User: The target is the transcriptional regulatory protein OmpR from Planctomycetota: MVASPSTTYRVLIADDDAGFRETLESILEPHFLTLSVPSAERALEIVEHEPIHLALFDMHMHLLTGLDALRIIQQVRTGLPCILITADLTERLAQEARAAQAYGVLRKPVSRRDLLSEVYTALRDRYHDPNIPCTVS

The starting nanobody, numbered sequentially like the target, is: QVQLVQSGGGLVQAGGSLRLSCAASVRISSIDILGWYRQAPGKQRELVADILNDGRTGYADSGKGRFTISRDNAKNTVYLQMNRLKPEDTAVYYCHALIFRGRIISAWGQGTQVTVSS

Structure prediction before any mutation:
């Protein structure tokens, strides 16, 4: 096979802030197929019907929290890497996220470098794809 | 298989009230989230209100303070009480059910027209 990307990964973004969703999309779209929704409830529907490889959840949404969504996903789709994003990262939240098997937690504001590094590392760890870059410029 | 059958709706003058009803083919205590969405002509379907099985509710800003979602487990029905209706509330309203036990199941009602005249 001629050298080419081995997989185009599909990344789900759930955040009720449209501006922040657009920011995440702009960072991720050059590298991934992105799907974005304004709520955890819509994200759960996407996970059921679309081949999602990684999910990003804002912690605070209007009904279900990002942590709620993470716990539900681990019951229905074990092993999907999920990253929480929050303005209010505390040691207690980090412990709860770890107990719920989150891949990671990112504090807002999120830099392009940190977001891409965390996403690529999660995908490499989960899917063992040798074509995933080791460093992000 | 979850079926949702809606009733209510119709034409009402601005300032008036309507109650939408949605009956489920399964016990609504087994549905994790029940909600109401609406779609005006030329617009995307948008959330109006939803209610989690534990009683937590969420409301979109457009109806906050005027709309109330509730559930009646005995009647197997979810309601949307809409007060102080405005012409911009004119839309087709849809009931929605989400279950996330085992697998994720989503179901929609057939839609009901609400028309608010000035």
């Amino acid at each position: 096979m001629v050298a080419s990307p081995s997989t185009t990964y599909r990344v789900l973004i759930a955040d009720d802030d449209a501006g922040f969703r657009e920011t995440l999309e702009s960072i991720l779209e050059p590298h991934f197929l992105t799907l974005s929704v304004p709520s955890a409830e819509r994200a759960l529907e996407i996970v059921e019907h679309e081949p999602i490889h990684l999910a990003l959840f804002d912690m605070h949404m209007h009904l279900l929290t990002g942590l709620d969504a993470l716990r539900i996903i681990q019951q229905v789709r074990t092993g999907l890497p999920c990253i929480l994003i929050t303005a209010d990262l505390t040691e207690r939240l980090a412990q709860e996220a770890r107990a719920a098997q989150a891949y990671g937690v990112l504090r807002k504001p999120v830099s392009r470098r940190d977001l891409l590094s965390e996403v690529y590392t999660a995908l490499r760890d989960r899917y063992h794809d040798p074509n995933i870059p080791c460093t992000v410029s | 298989q979850v079926q949702l059958v809606q009733s209510g709706g119709g034409l009402v003058q601005a300032g008036g009230s309507l109650r939408l009803s949605c009956a489920a083919s399964v016990r609504i205590s087994s549905i994790d989230i029940l909600g109401w969405y609406r779609q005006a002509p030329g617009k995307q379907r948008e959330l109006v209100a939803d209610i989690l099985n534990d009683g937590r509710t969420g409301y979109a800003d457009s109806g906050k303070g005027r709309f109330t979602i509730s559930r009646d487990n005995a009647k197997n029905t979810v309601y949307l009480q809409m007060n102080r209706l405005k012409p911009e509330d004119t839309a087709v309203y849809y009931c929605h059910a989400l279950i996330f036990r085992g697998r994720i199941i989503s179901a929609w009602g057939q839609g009901t027209q609400v028309t608010v005249s000035s």

Reply: Everything said here about structures and binding comes from computational prediction, not measurement.

User: What do D50Y in the nanobody's CDR2 and I104N in CDR3 do?

Reply: They are expected to hurt badly. Binder D50 hydrogen-bonds to target H62 and touches L63, though it lies near the like-charged E41. Binder I104 rests against target L44, E48 and V76, a largely greasy patch that probably suits asparagine poorly. The mutant has no reliable binding pose, and either substitution could be responsible.

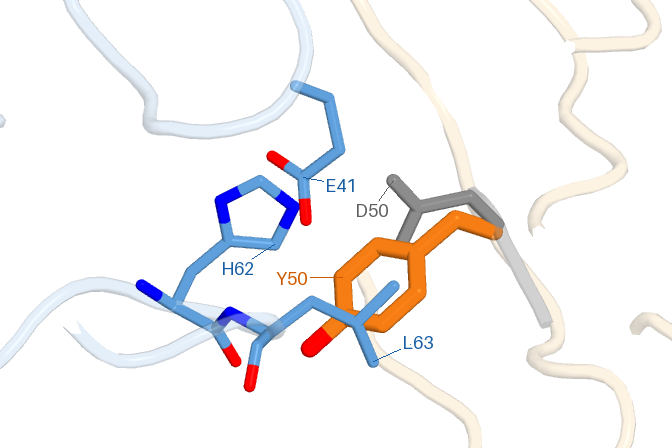
D50Y overlaid on the earlier pose near E41, H62 and L63, with the old side chain gray, the new one orange and target residues blue. Only one of the repeated predictions is pictured each time, with dashes for its possible hydrogen bonds; the text counts only contacts that most of the models share.

User: What about I33Y in CDR1, G58L in CDR2 and G102F in CDR3?

Reply: This mutant is expected to help, and becomes the best design so far. Y33 keeps isoleucine's contacts with target E41 and L63 but gives up L64. L58 leans on target H62 and L63, which glycine only grazed, while F102, like the glycine before it, hardly reaches V76. Binder L98 loses target E45. Fuller packing may contribute, but the credit can't be divided.

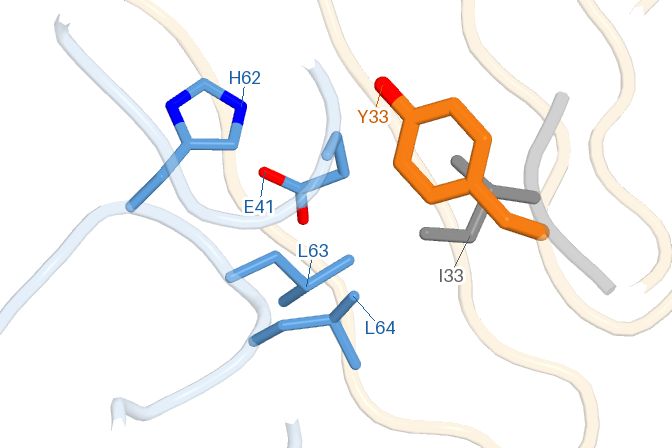
I33Y with target E41, H62, L63 and L64.

User: And Y33F on that design?

Reply: It is expected to hurt a great deal. Y33 lies against target E41 and L63, and with phenylalanine no convincing pose emerges. Only the hydroxyl is removed, so a polar tip may matter beside the charged E41, although no hydrogen bond from it is modelled.

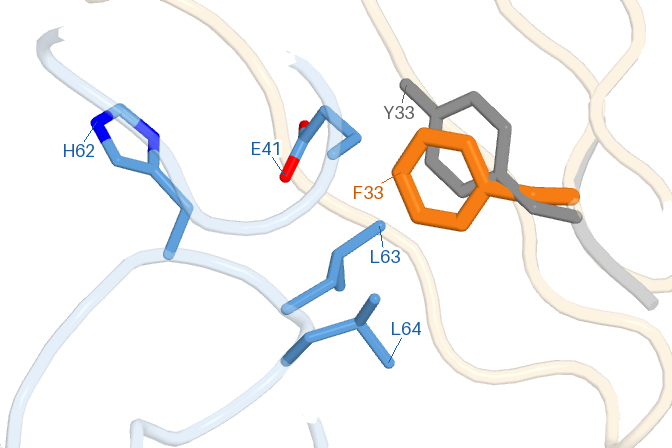
Y33F with target E41, H62, L63 and L64.

User: How does L58S fare?

Reply: Serine is expected to help, giving a new best design so far. Leucine touched target H62 and L63, whereas serine keeps only H62. The contacts don't explain the gain, but they suggest this position needn't cover L63.

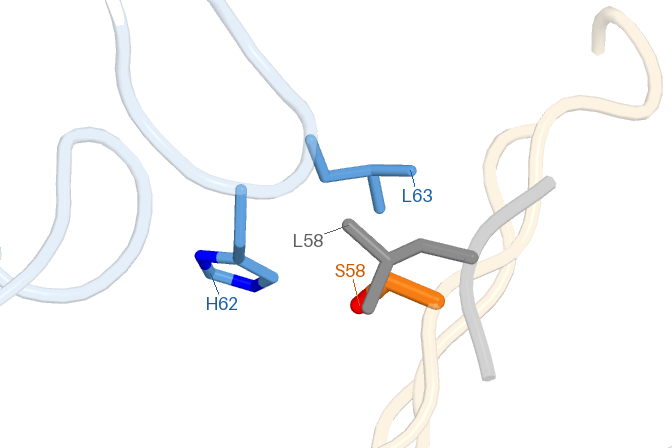
L58S with target H62 and L63.

User: What if T57V in CDR2 is paired with F100Y in CDR3?

Reply: The pair is expected to help, and both carry forward. Position 57 only brushes target L63 before and after. Y100 stays on the hydrophobic target residues L44 and I72, though phenylalanine's contact with L64 is absent in this model, and binder L98 gains L44. Better coverage of that helix residue may contribute, but neither substitution is tested alone.

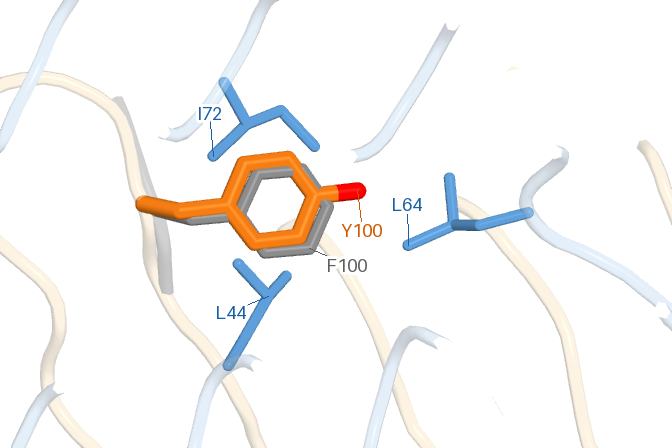
F100Y with target L44, L64 and I72.

User: What happens with Y33F, R56G and F102I together?

Reply: They are expected to hurt severely. Binder R56, in CDR2, forms a salt bridge with target D68 and a hydrogen bond to the L63 backbone, neither of which a glycine's lone hydrogen can replace. F102 was only skimming target V76. The mutant can't be placed with confidence, but Y33F had that effect alone, so the cost of losing R56 is unclear.

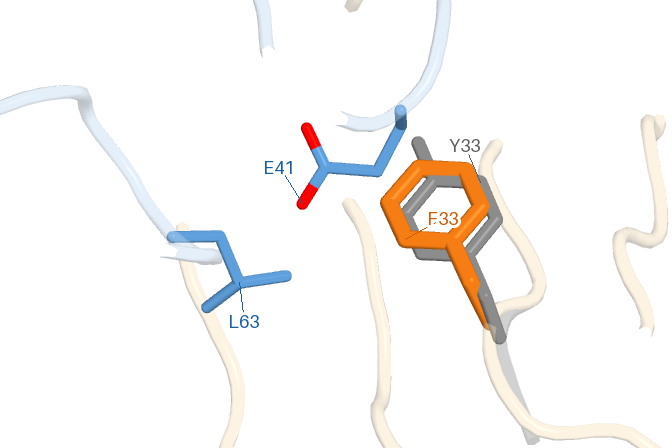
Y33F overlaid on the earlier pose beside target E41 and L63.

User: How about Y33L with F102R?

Reply: This combination is expected to hurt sharply. Leucine removes the ring and hydroxyl facing target E41 and L63, while arginine brings a charge near the nonpolar V76. No dependable pose results. Since F102 makes so little contact, position 33 is the likelier cause, though that is an inference.

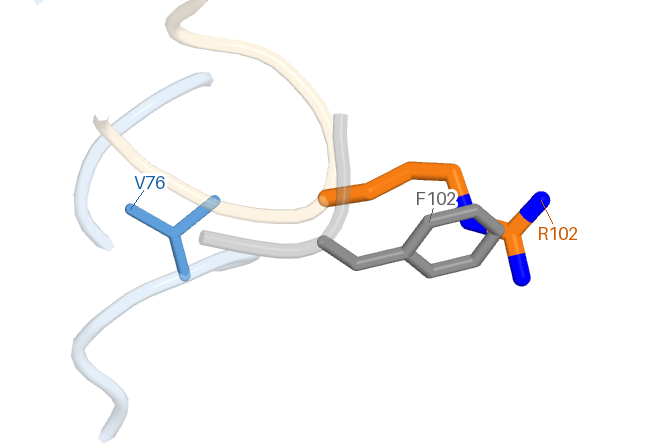
F102R overlaid on the earlier pose near target V76.

User: And tryptophan at two positions, D50W and F102W?

Reply: These are expected to hurt considerably. Position 102 has only a glancing contact with target V76, but D50 hydrogen-bonds to target H62, and a bulky ring may crowd that spot. As with the mutant containing D50Y, the pose is uncertain and a second substitution clouds the cause.

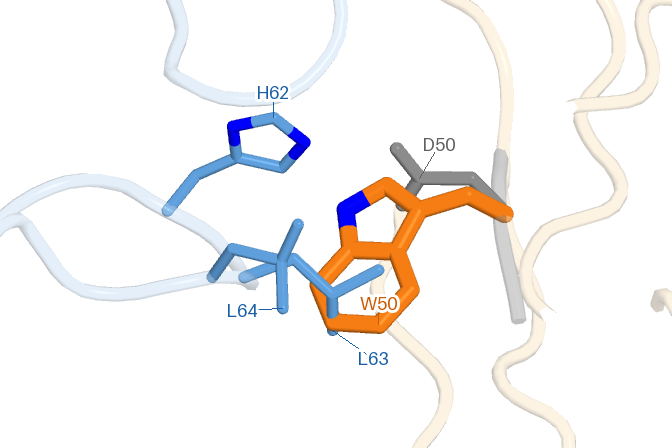
D50W overlaid on the earlier pose near target H62, L63 and L64.

User: What do S58F and I104L do?

Reply: Together they are expected to help, and this is now the best design so far. S58 had only faint contact with target H62 and L63 in the preceding model, whereas F58 settles against H62, as does binder D50. L104 covers the same target residues as isoleucine: L44, V47, E48 and V76. Binder S106 loses its hydrogen bond to target E45. A snugger fit around H62 is a plausible reason, though leucine's shape could also matter.

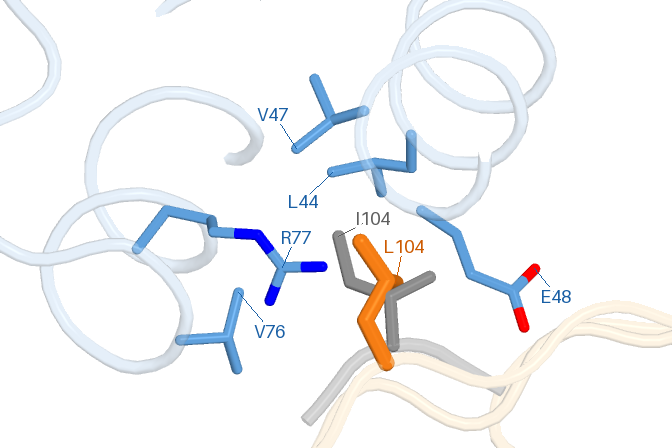
I104L with target L44, V47, E48, V76 and R77.

User: What if Y33I restores the starting residue?

Reply: The reversal is expected to hurt substantially. Isoleucine keeps target E41 but trades L63 for L64. Binder D50 and framework L47 also lose their contacts with target H62, including the hydrogen bond. This suggests that tyrosine helps seat the nanobody against the H62 loop.

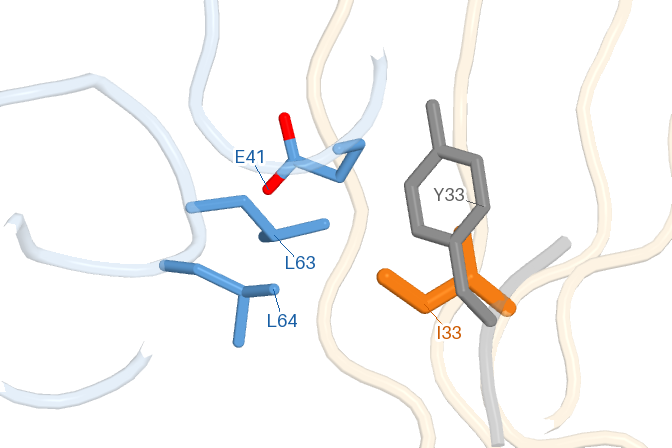
Y33I with target E41, L63 and L64.

User: How do L104M and S106N in CDR3 turn out?

Reply: They are expected to hurt markedly. M104 retains target L44 and E48 but lets go of V47 and V76. N106 still touches target E45, yet lacks serine's backbone and side-chain hydrogen bonds to E48. Binder L98 also slips off L44. CDR3 seems to fit the helix less closely, and either substitution may be the cause.

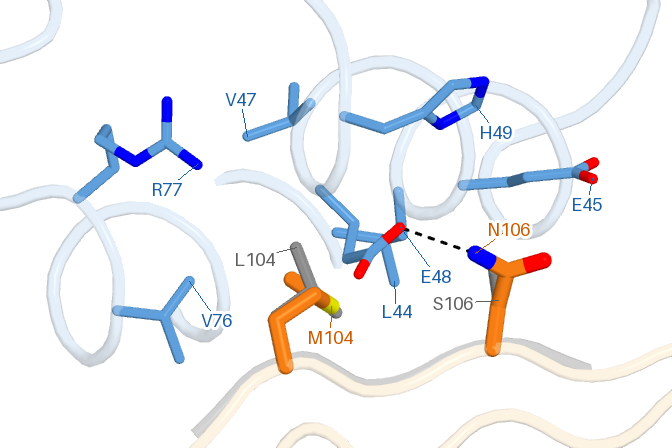
L104M and S106N with target L44, E45, V47, E48, H49, V76 and R77.

User: What about a larger ring, Y33W?

Reply: Tryptophan is expected to hurt heavily. The mutant has no trustworthy pose in which to compare tyrosine's contacts with target E41 and L63. Given the results for phenylalanine and isoleucine, the site seems to need tyrosine's particular shape and polar tip.

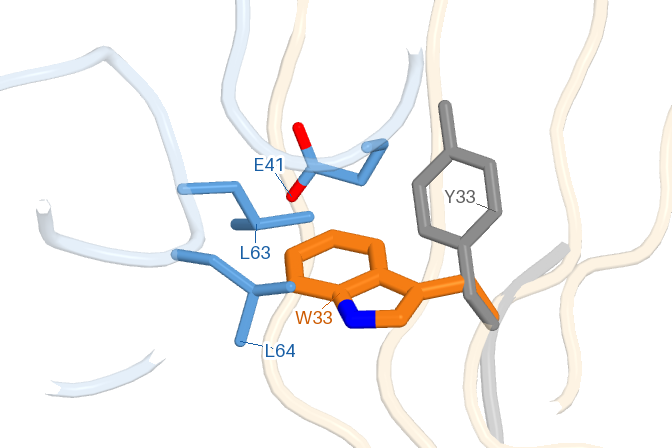
Y33W overlaid on the earlier pose near target E41, L63 and L64.

User: And D50T with S106L?

Reply: A large loss is predicted, so these are expected to hurt. Threonine removes the charge near target E41 but may not preserve the hydrogen bond to H62. Leucine has no hydroxyl to offer target E48. With no reliable pose, the two effects can't be separated.

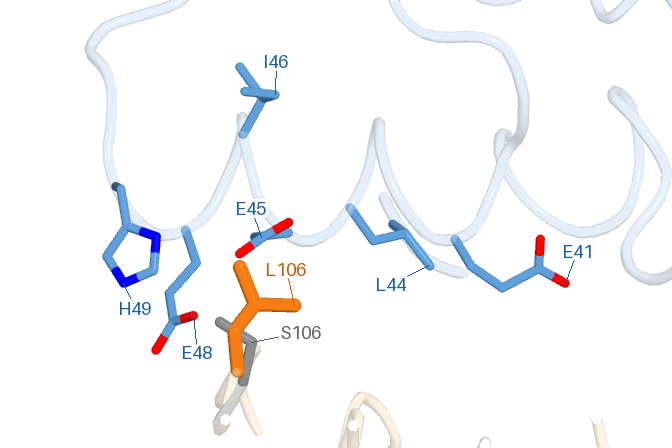
S106L overlaid on the earlier pose near target E41, L44, E45, I46, E48 and H49.

User: What does L98K in CDR3 do?

Reply: It is expected to hurt greatly. L98 sits against target E41 and L44, and the lysine mutant finds no convincing pose. Although the nearby glutamates could attract a positive charge, nonpolar packing on L44 probably matters more.

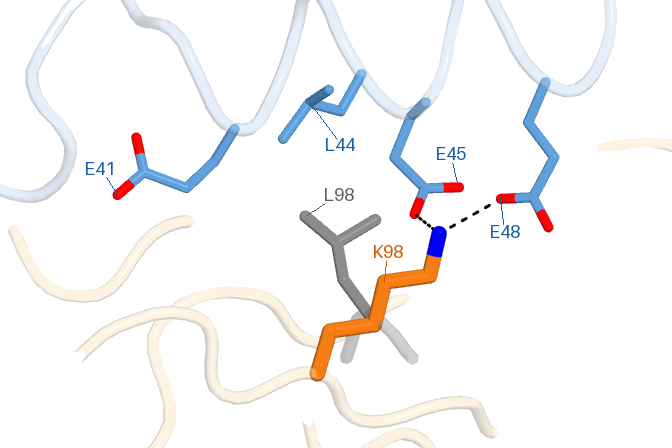
L98K overlaid on the earlier pose near target E41, L44, E45 and E48.

User: How about Y33L with L104I?

Reply: This pair is expected to hurt badly. L33 keeps target E41 but loses L63, and I104 keeps L44, E48 and V76 but loses V47. Binder H96 and S106 gain hydrogen bonds to target E45, while binder L47 and D50 come away from H62. The same retreat accompanied Y33I, which points to position 33 without clearing L104I.

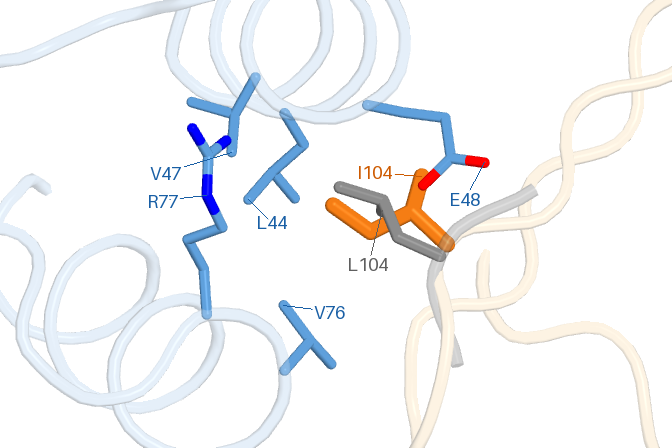
L104I with target L44, V47, E48, V76 and R77.

User: Which design comes out best overall?

Reply: The one carrying I33Y, T57V, G58F, F100Y, G102F and I104L. It has a confidently modelled interface and is predicted to bind far better than the start: QVQLVQSGGGLVQAGGSLRLSCAASVRISSIDYLGWYRQAPGKQRELVADILNDGRVFYADSGKGRFTISRDNAKNTVYLQMNRLKPEDTAVYYCHALIYRFRLISAWGQGTQVTVSS

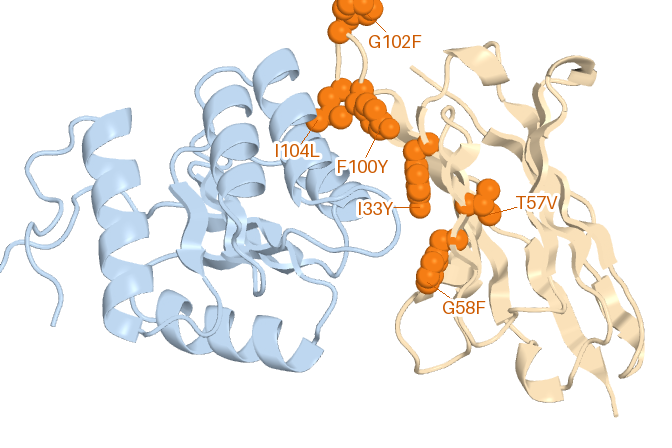
The final complex, with the target pale blue, the binder pale orange and side chains that differ from the start as orange spheres.

User: What does this target want from a binder?

Reply: The predictions favor a grip on both the loop from H62 to L64 and the helix from E41 to E48.

At the loop, the clearest preference is tyrosine at binder position 33, against target E41 and L63. Binder D50 hydrogen-bonds to H62, with L47 and F58 alongside it, and L52 covers L63 and L64. Binder R56 pairs with target D68. Position 58 accepts both small and aromatic side chains.

At the helix, the models favor hydrophobic packing by binder L98, Y100 and L104 around target L44, extending to V47, I72 and V76. A small polar S106 hydrogen-bonds to target E48, while framework Y37 and W108 meet R42, and W108 also hydrogen-bonds to E45. Binder positions 57 and 102 make little contact.

The predictions argue against replacing Y33 or putting lysine at 98. Replacing D50, R56 or S106, or putting asparagine or methionine at 104, also looks risky, though those substitutions appear only in combinations.